The target is a putative membrane protein from Actinomadura, possibly just one domain of it.

Target sequence: MPLLRTGGLLLAATGAAHFVAPKMFESISKAGFPNDTETWIRRNGATELALGLGMTFARTRKAALVGTGVYTAWLGARVAYHRQNAA

Starting nanobody, numbered sequentially along its chain: QVQLVESGGGSVQAGGSLRLSCAASGSTSSISILGWFRQAPGKEREGVAALLIKIGLPYYANSVKGRFTVSLDNAKNTVYLQMNSLKPEDTALYYCAALTVVVYEDGSFRITVYWGQGTQVTVSA

Computed backbone of the complex, before any changes:
């Protein structure tokens, strides 16, 4: 599927970018990870790289799609939680 | 292979504006992210702004938010950095960078960052 390959390449590139320019991810990462933000930038970068690459191969695509869904929901839950408790 | 050529650097007074350009050529379809870095003398190179090409999503360093804008002209394969309200601390050599991801049929992959030669920006007090 061309959309899944393109989306996988973008996600992998986004993951790699966490290691090339971590300071650019500080503001967005603080929203869900206000403690140990720098560590979580690296953790999330590695996760996105692996999930993105996984989507580009047919053998791993289903697992990577499931993993991306779980990761996205977890990110959303963390942002929602910290937004509620920051007020 | 990707080649990046920056232009638009120069000298301005504090409060002024400059517009940097980065023209990409070669295997540009593999580029996932185009961005700008800068390096001042005696400092580490730092990311300034980046753009996820396919969806147009920009990212900025905190020190430049609200003052710098990254944009893309797909027809020219050119990324721009509009720098407004310039400060002396923005003085640096500005580099364009392209992050590429290539996946091969044998299951291998290659992630490569291509760099331009840089364009000097000098902001006088």
């Amino acid at each position: 599927m061309p959309l899944l390959r393109t989306g996988g390449l973008l996600l992998a590139a986004t993951g790699a970018a966490h290691f090339v320019a971590p300071k650019m991810f500080e503001s967005i990462s603080k929203a869900g990870f206000p403690n140990d933000t720098e560590t979580w930038i690296r953790r999330n970068g590695a996760t996105e790289l692996a999930l993105g690459l996984g989507m580009t191969f047919a053998r791993t695509r289903k697992a990577a799609l499931v993993g991306t869904g779980v990761y996205t929901a977890w990110l959303g839950a963390r942002v929602a939680y910290h937004r509620q408790n920051a007020a | 292979q990707v080649q990046l050529v920056e232009s638009g650097g120069g000298s301005v007074q504090a409060g002024g504006s400059l517009r940097l350009s980065c023209a990409a050529s070669g295997s540009t379809s593999s580029i996932s992210i185009l961005g700008w870095f800068r390096q001042a003398p005696g400092k580490e190179r730092e990311g300034v702004a980046a753009l996820l090409i396919k969806i147009g999503l920009p990212y900025y360093a905190n020190s430049v938010k609200g003052r710098f804008t990254v944009s893309l002209d797909n027809a020219k394969n050119t990324v721009y950095l509009q720098m407004n309200s310039l400060k002396p601390e923005d003085t640096a050599l500005y580099y364009c960078a392209a992050l590429t991801v290539v996946v091969y049929e044998d299951g291998s992959f290659r992630i490569t960052v291509y760099w331009g030669q840089g364009t000097q920006v000098t902001v006088s007090a």

All structures and binding effects described here are inferred by computation, and none has been observed experimentally.

## Candidate 1

What does L99R+F109Y do to the starting nanobody? Computed binding goes down sharply. In CDR3, L99 lies against the target's A13, A16 and A17, and F109 against its L53. Both substitutions bring polar groups to nonpolar surfaces, a plausible cost, but the candidate cannot be placed reliably and neither is tested alone.

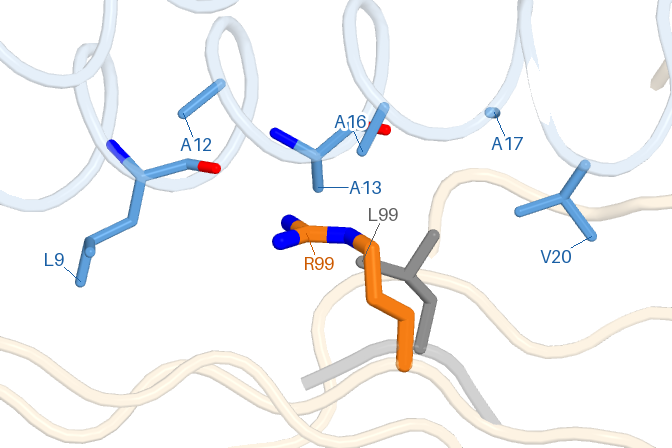
L99R overlaid on the earlier pose near target A13, A16 and A17, with the old side chain gray, the new one orange and target residues blue. Here and below, any dashes link polar atoms that lie close in one sampled model; only those that persist from model to model count as bonds in the text.

## Candidate 2

How does L52F+K54I fare in CDR2? The calculation strongly disfavors it. Originally, L52 only grazes target T14, while K54 rests against target L10. A bulkier ring and a shorter, branched chain may fit poorly there, though no dependable model of the complex emerges to show it.

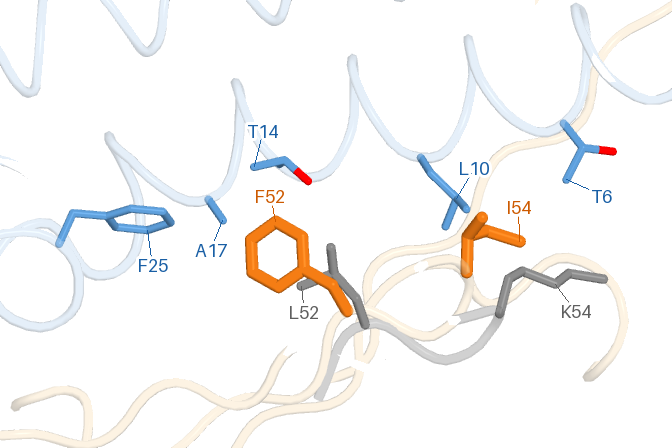
L52F+K54I overlaid on the earlier pose, near target L10 and T14.

## Candidate 3

What follows from L99W alone? Computed binding falls steeply. The binder's leucine covers target A13, A16 and A17, and with tryptophan the binding arrangement becomes uncertain. Since tryptophan is also hydrophobic, the likely problem is its size and shape against this helix face.

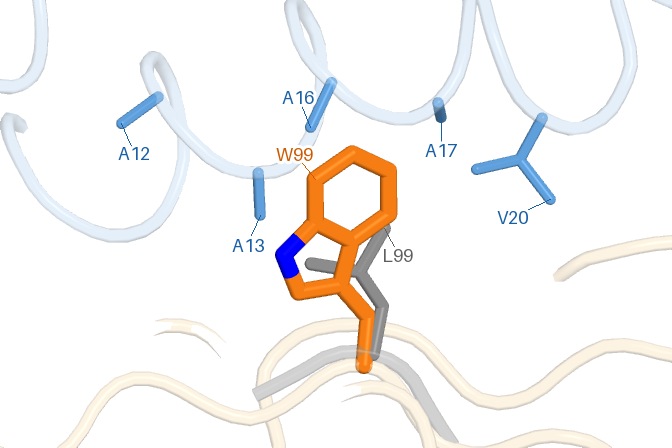
L99W overlaid on the earlier pose, near target A13, A16 and A17.

## Candidate 4

What is the effect of A50G+V101T? The pair is heavily disfavored by the calculation. A50 in CDR2 brushes target M24, and V101 in CDR3 sits against target L9 and A13. Glycine removes a methyl group and threonine swaps one for a hydroxyl. Either could weaken nonpolar contact, but the new geometry is unresolved.

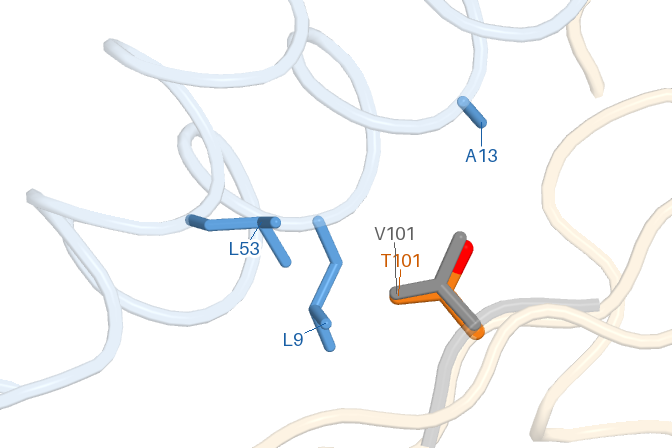
V101T overlaid on the earlier pose, near target L9 and A13.

## Candidate 5

Where does K54I+F109I lead? Computed binding drops far below the start, with no trustworthy placement. The substitutions replace the binder side chains that meet target L10 and L53, and isoleucine may lack the reach for either. Both candidates containing K54I lose, but each has a second change, so its share is unknown.

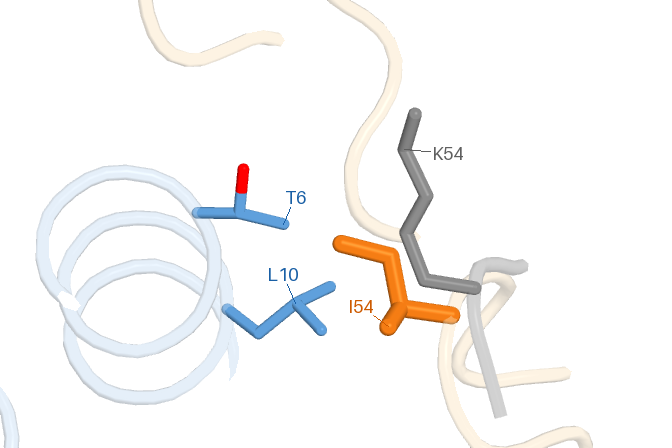
K54I overlaid on the earlier pose, near target T6 and L10.

## Candidate 6

How does L52K+L99A compare? It is strongly disfavored by the calculation. Lysine adds a charge where the binder skims target T14, and alanine removes most of the side chain covering target A13, A16 and A17. Lost coverage is a reasonable suspect, although no convincing complex is available to check. The starting design remains the running best.

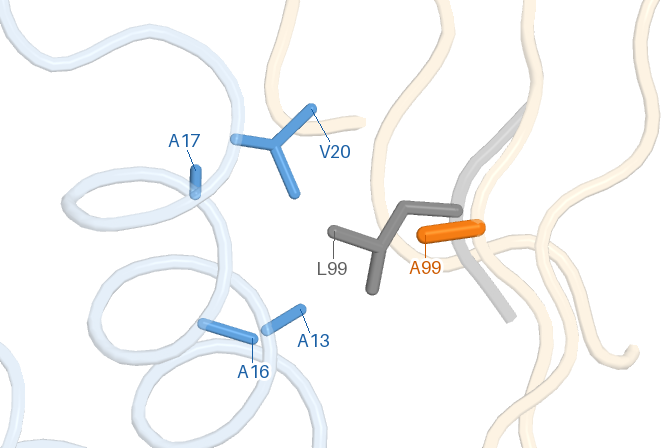
L99A overlaid on the earlier pose, near target A13, A16 and A17.

## Candidate 7

What happens with G107D in CDR3? Computed binding goes up greatly. Glycine hardly reaches F57 in a target loop, whereas aspartate settles against it. The added contact probably helps, and replacing flexible glycine may also steady CDR3. G107D is carried into the new running best.

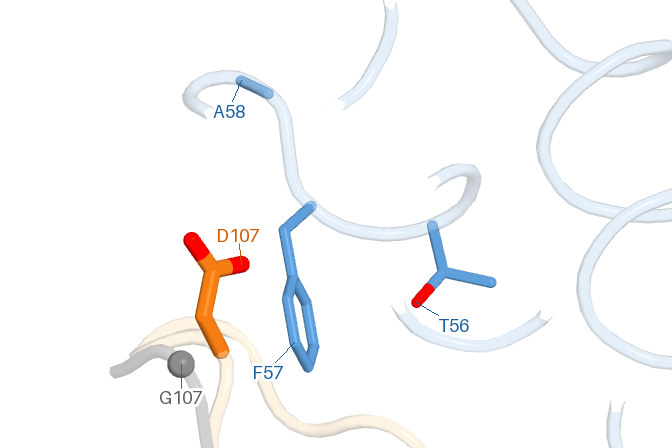
G107D beside target T56, F57 and A58.

## Candidate 8

What does L57P+D107G do to that design? Computed binding goes down by a wide margin, and the docking becomes uncertain. Restoring glycine removes the side chain lying against target F57, reversing the previous gain. The binder's L57 in CDR2 has no persistent target contact, and any further cost of proline cannot be separated out.

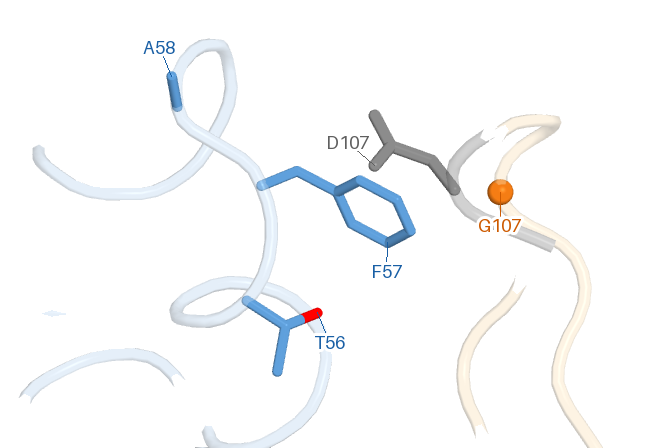
D107G beside target T56, F57 and A58.

## Candidate 9

How is S32N+D107E judged? The calculation favors it. In CDR1, S32 only skims target L9 and A13, while N32 makes fuller contact with A13. E107 keeps the contact with target F57 and adds a salt bridge to target R59, plausibly thanks to its extra methylene. Binder V103 also gains target L9. The credit cannot be divided, and both substitutions join the running best.

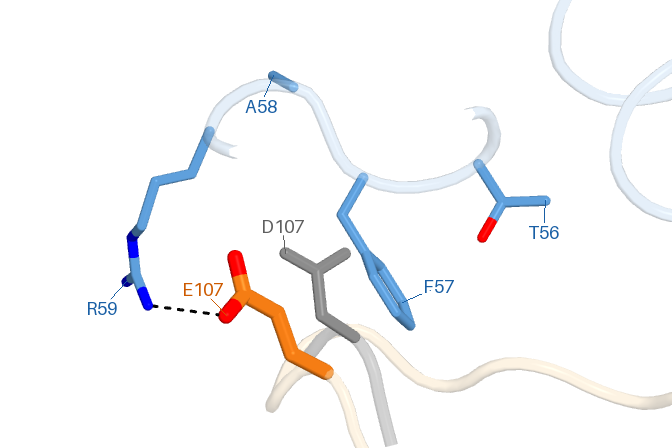
D107E beside target F57 and R59.

## Candidate 10

What comes of Y59K+V101F? Computed binding declines steeply. Position 59 in CDR2 stays marginal, grazing target M24 and now F25. V101 contacts target L9, A12 and A13, whereas F101 gives up L9 and reaches L49 and L53. Binder A50 gains target M24, but V103 loses target T56. The ring may displace CDR3, though the lysine could also contribute.

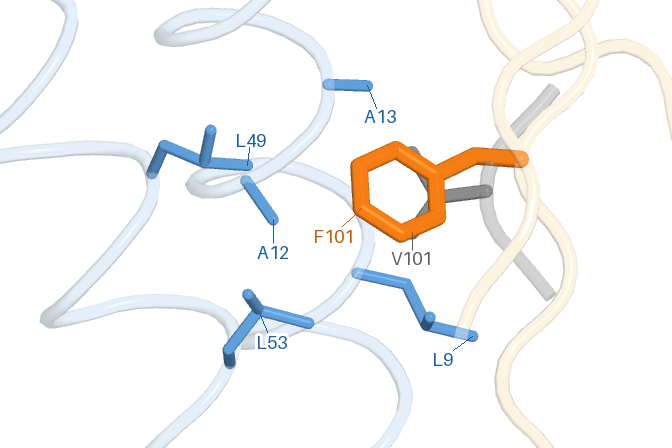
V101F among target L9, A12, A13, L49 and L53.

## Candidate 11

What about Y59R+Y104R? Computed binding is essentially unchanged. Binder R59 brushes target M24, as tyrosine did, and also I28. Position 104 in CDR3 only grazes target F57 with either side chain. Such light contacts may explain the tolerance, and neither substitution is kept.

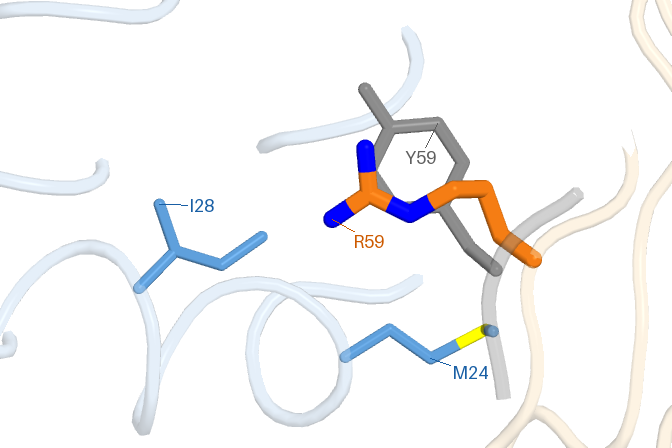
Y59R beside target M24 and I28.

## Candidate 12

How does V102R in CDR3 fare? The calculation is indifferent to it. Neither valine nor arginine keeps a consistent contact with the target, so the added charge apparently has nothing to engage. The running best stays as it is.

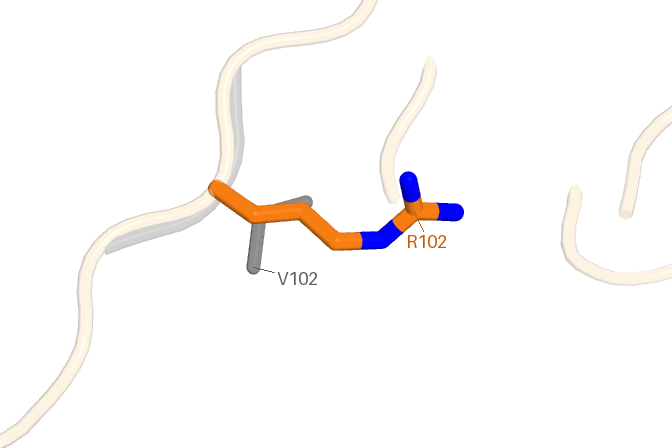
V102R, with no target residue close enough to be drawn.

## Candidate 13

What does S30D+I33M achieve in CDR1? Computed binding goes up. Position 30 has no lasting target contact before or after, while flexible M33 meets target A17 where I33 met A13. Elsewhere, binder E46, A50 and Y59 gain contacts with target K23, M24 and F25 respectively, and binder N62 loses its hydrogen bond to target S27. This suggests a modest reseating of the nanobody. Neither substitution is isolated, and both enter the running best.

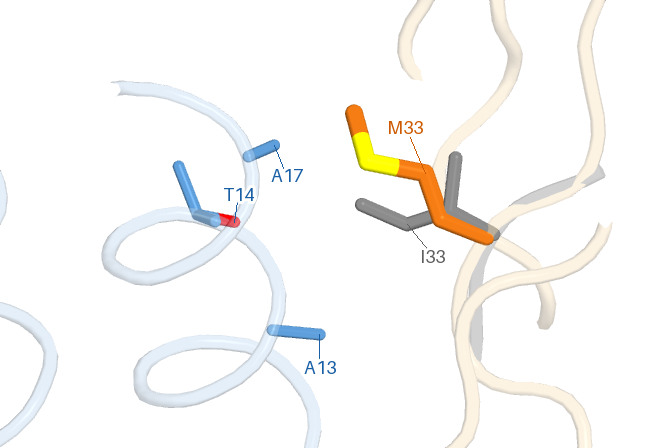
I33M beside target A13, T14 and A17.

## Candidate 14

What is the result of S108T+V113P in CDR3? It is disfavored by the calculation. Serine and threonine at 108 both just brush target F57. V113 rests against target V20, a contact proline gives up, and binder V101 loses target A12. Proline's backbone constraint may disturb the loop, though threonine's part is untested.

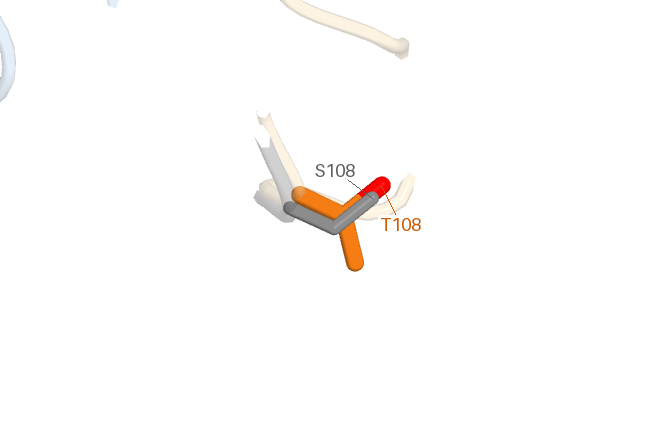
S108T, with no target residue close enough to be drawn.

## Candidate 15

And V113L on its own? Computed binding holds about level. Leucine lies against target V20 just as valine does, suggesting that either aliphatic side chain serves here. The running best keeps valine.

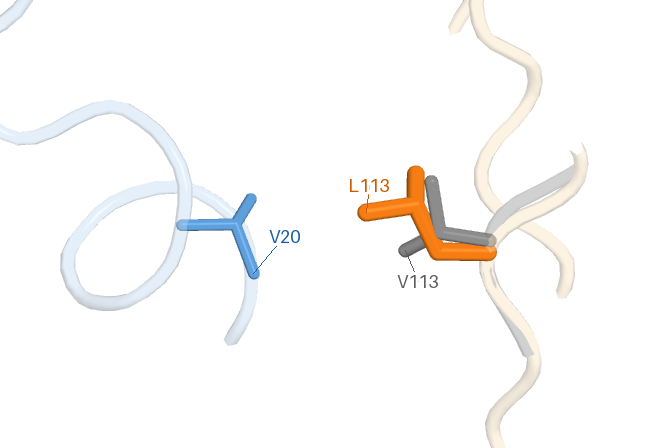
V113L beside target V20.

## Candidate 16

How does L99E+E107K turn out? The calculation disfavors it heavily, and finds no reliable complex. Glutamate puts a charge where leucine covers target A13, A16 and A17. Lysine replaces the acid that touches target F57 and pairs with target R59, inviting repulsion. Either change could account for the loss.

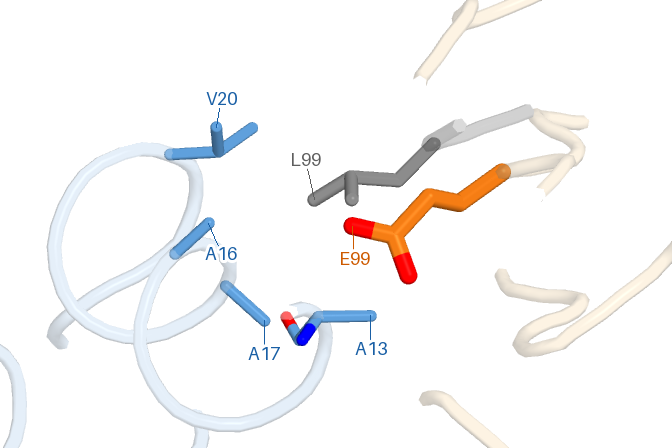
L99E overlaid on the earlier pose, near target A13, A16 and A17.

## Candidate 17

What does Y59R+V101L do? Computed binding goes down sharply. Binder Y59 by now contacts target M24, F25 and I28, and arginine loses I28. L101 keeps target L9 and A12 but loses A13. Binder A61 also parts from target K23, and V103 from target T56. The T56 loss echoes candidate 10, hinting that larger residues at 101 shift CDR3. However, Y59R was tolerated only in a pair and when that position made little contact, so it may matter here too.

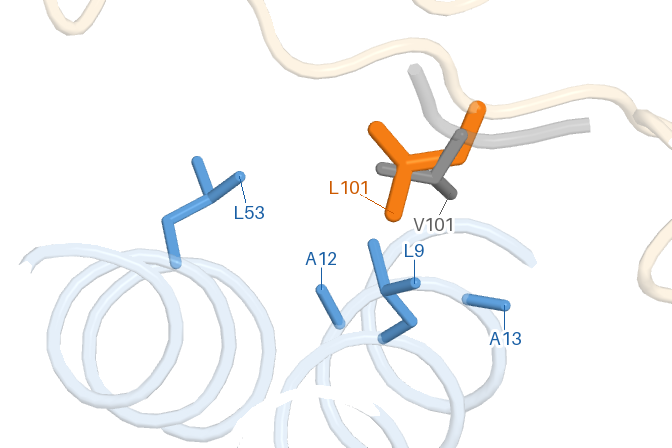
V101L among target L9, A12, A13 and L53.

## What this target wants

The overall best is candidate 13, which carries S30D+S32N+I33M+G107E relative to the start. The calculation favors it by a wide margin over the starting design, and its interface is modelled with confidence.

Final sequence: QVQLVESGGGSVQAGGSLRLSCAASGSTSDINMLGWFRQAPGKEREGVAALLIKIGLPYYANSVKGRFTVSLDNAKNTVYLQMNSLKPEDTALYYCAALTVVVYEDESFRITVYWGQGTQVTVSA

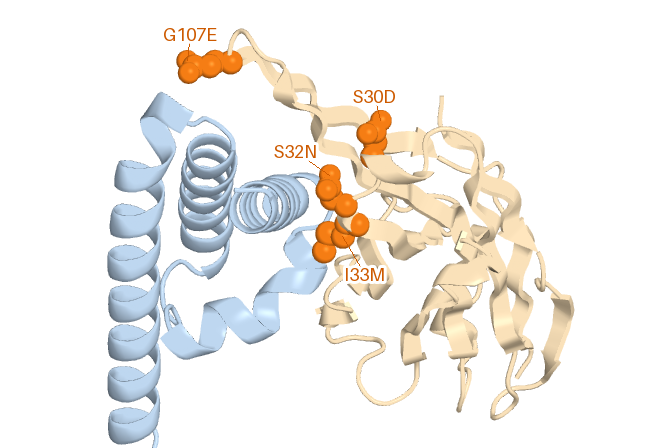
The whole final complex, with the target pale blue, the binder pale orange and side chains that differ from the start as orange spheres.

The predictions favor close nonpolar contact along the target's helices, led by CDR3. Binder L99 covers target A13, A16 and A17, and V101 meets L9, A12 and A13. Every candidate altering either position does far worse, though only L99W is tested alone. Binder V103, F109 and I111 extend the surface over target T56, F57, L53 and L49, while valine or leucine at 113 suits target V20.

At binder position 107, the predictions favor an acidic side chain against target F57, with glutamate also reaching target R59. Around this core, the best design places N32 and M33 on target A13 and A17, L52 and K54 on L10, F37 on V20 and A21, and Y59 on M24, F25 and I28.

The calculations argue against tryptophan at binder position 99 and glycine at 107. With less certainty, because the substitutions come in pairs, they also discourage charge or truncation at 99, larger or polar residues at 101, replacing K54 or F109, lysine at 107 and proline at 113. Arginine at peripheral positions such as 102 brings no predicted gain.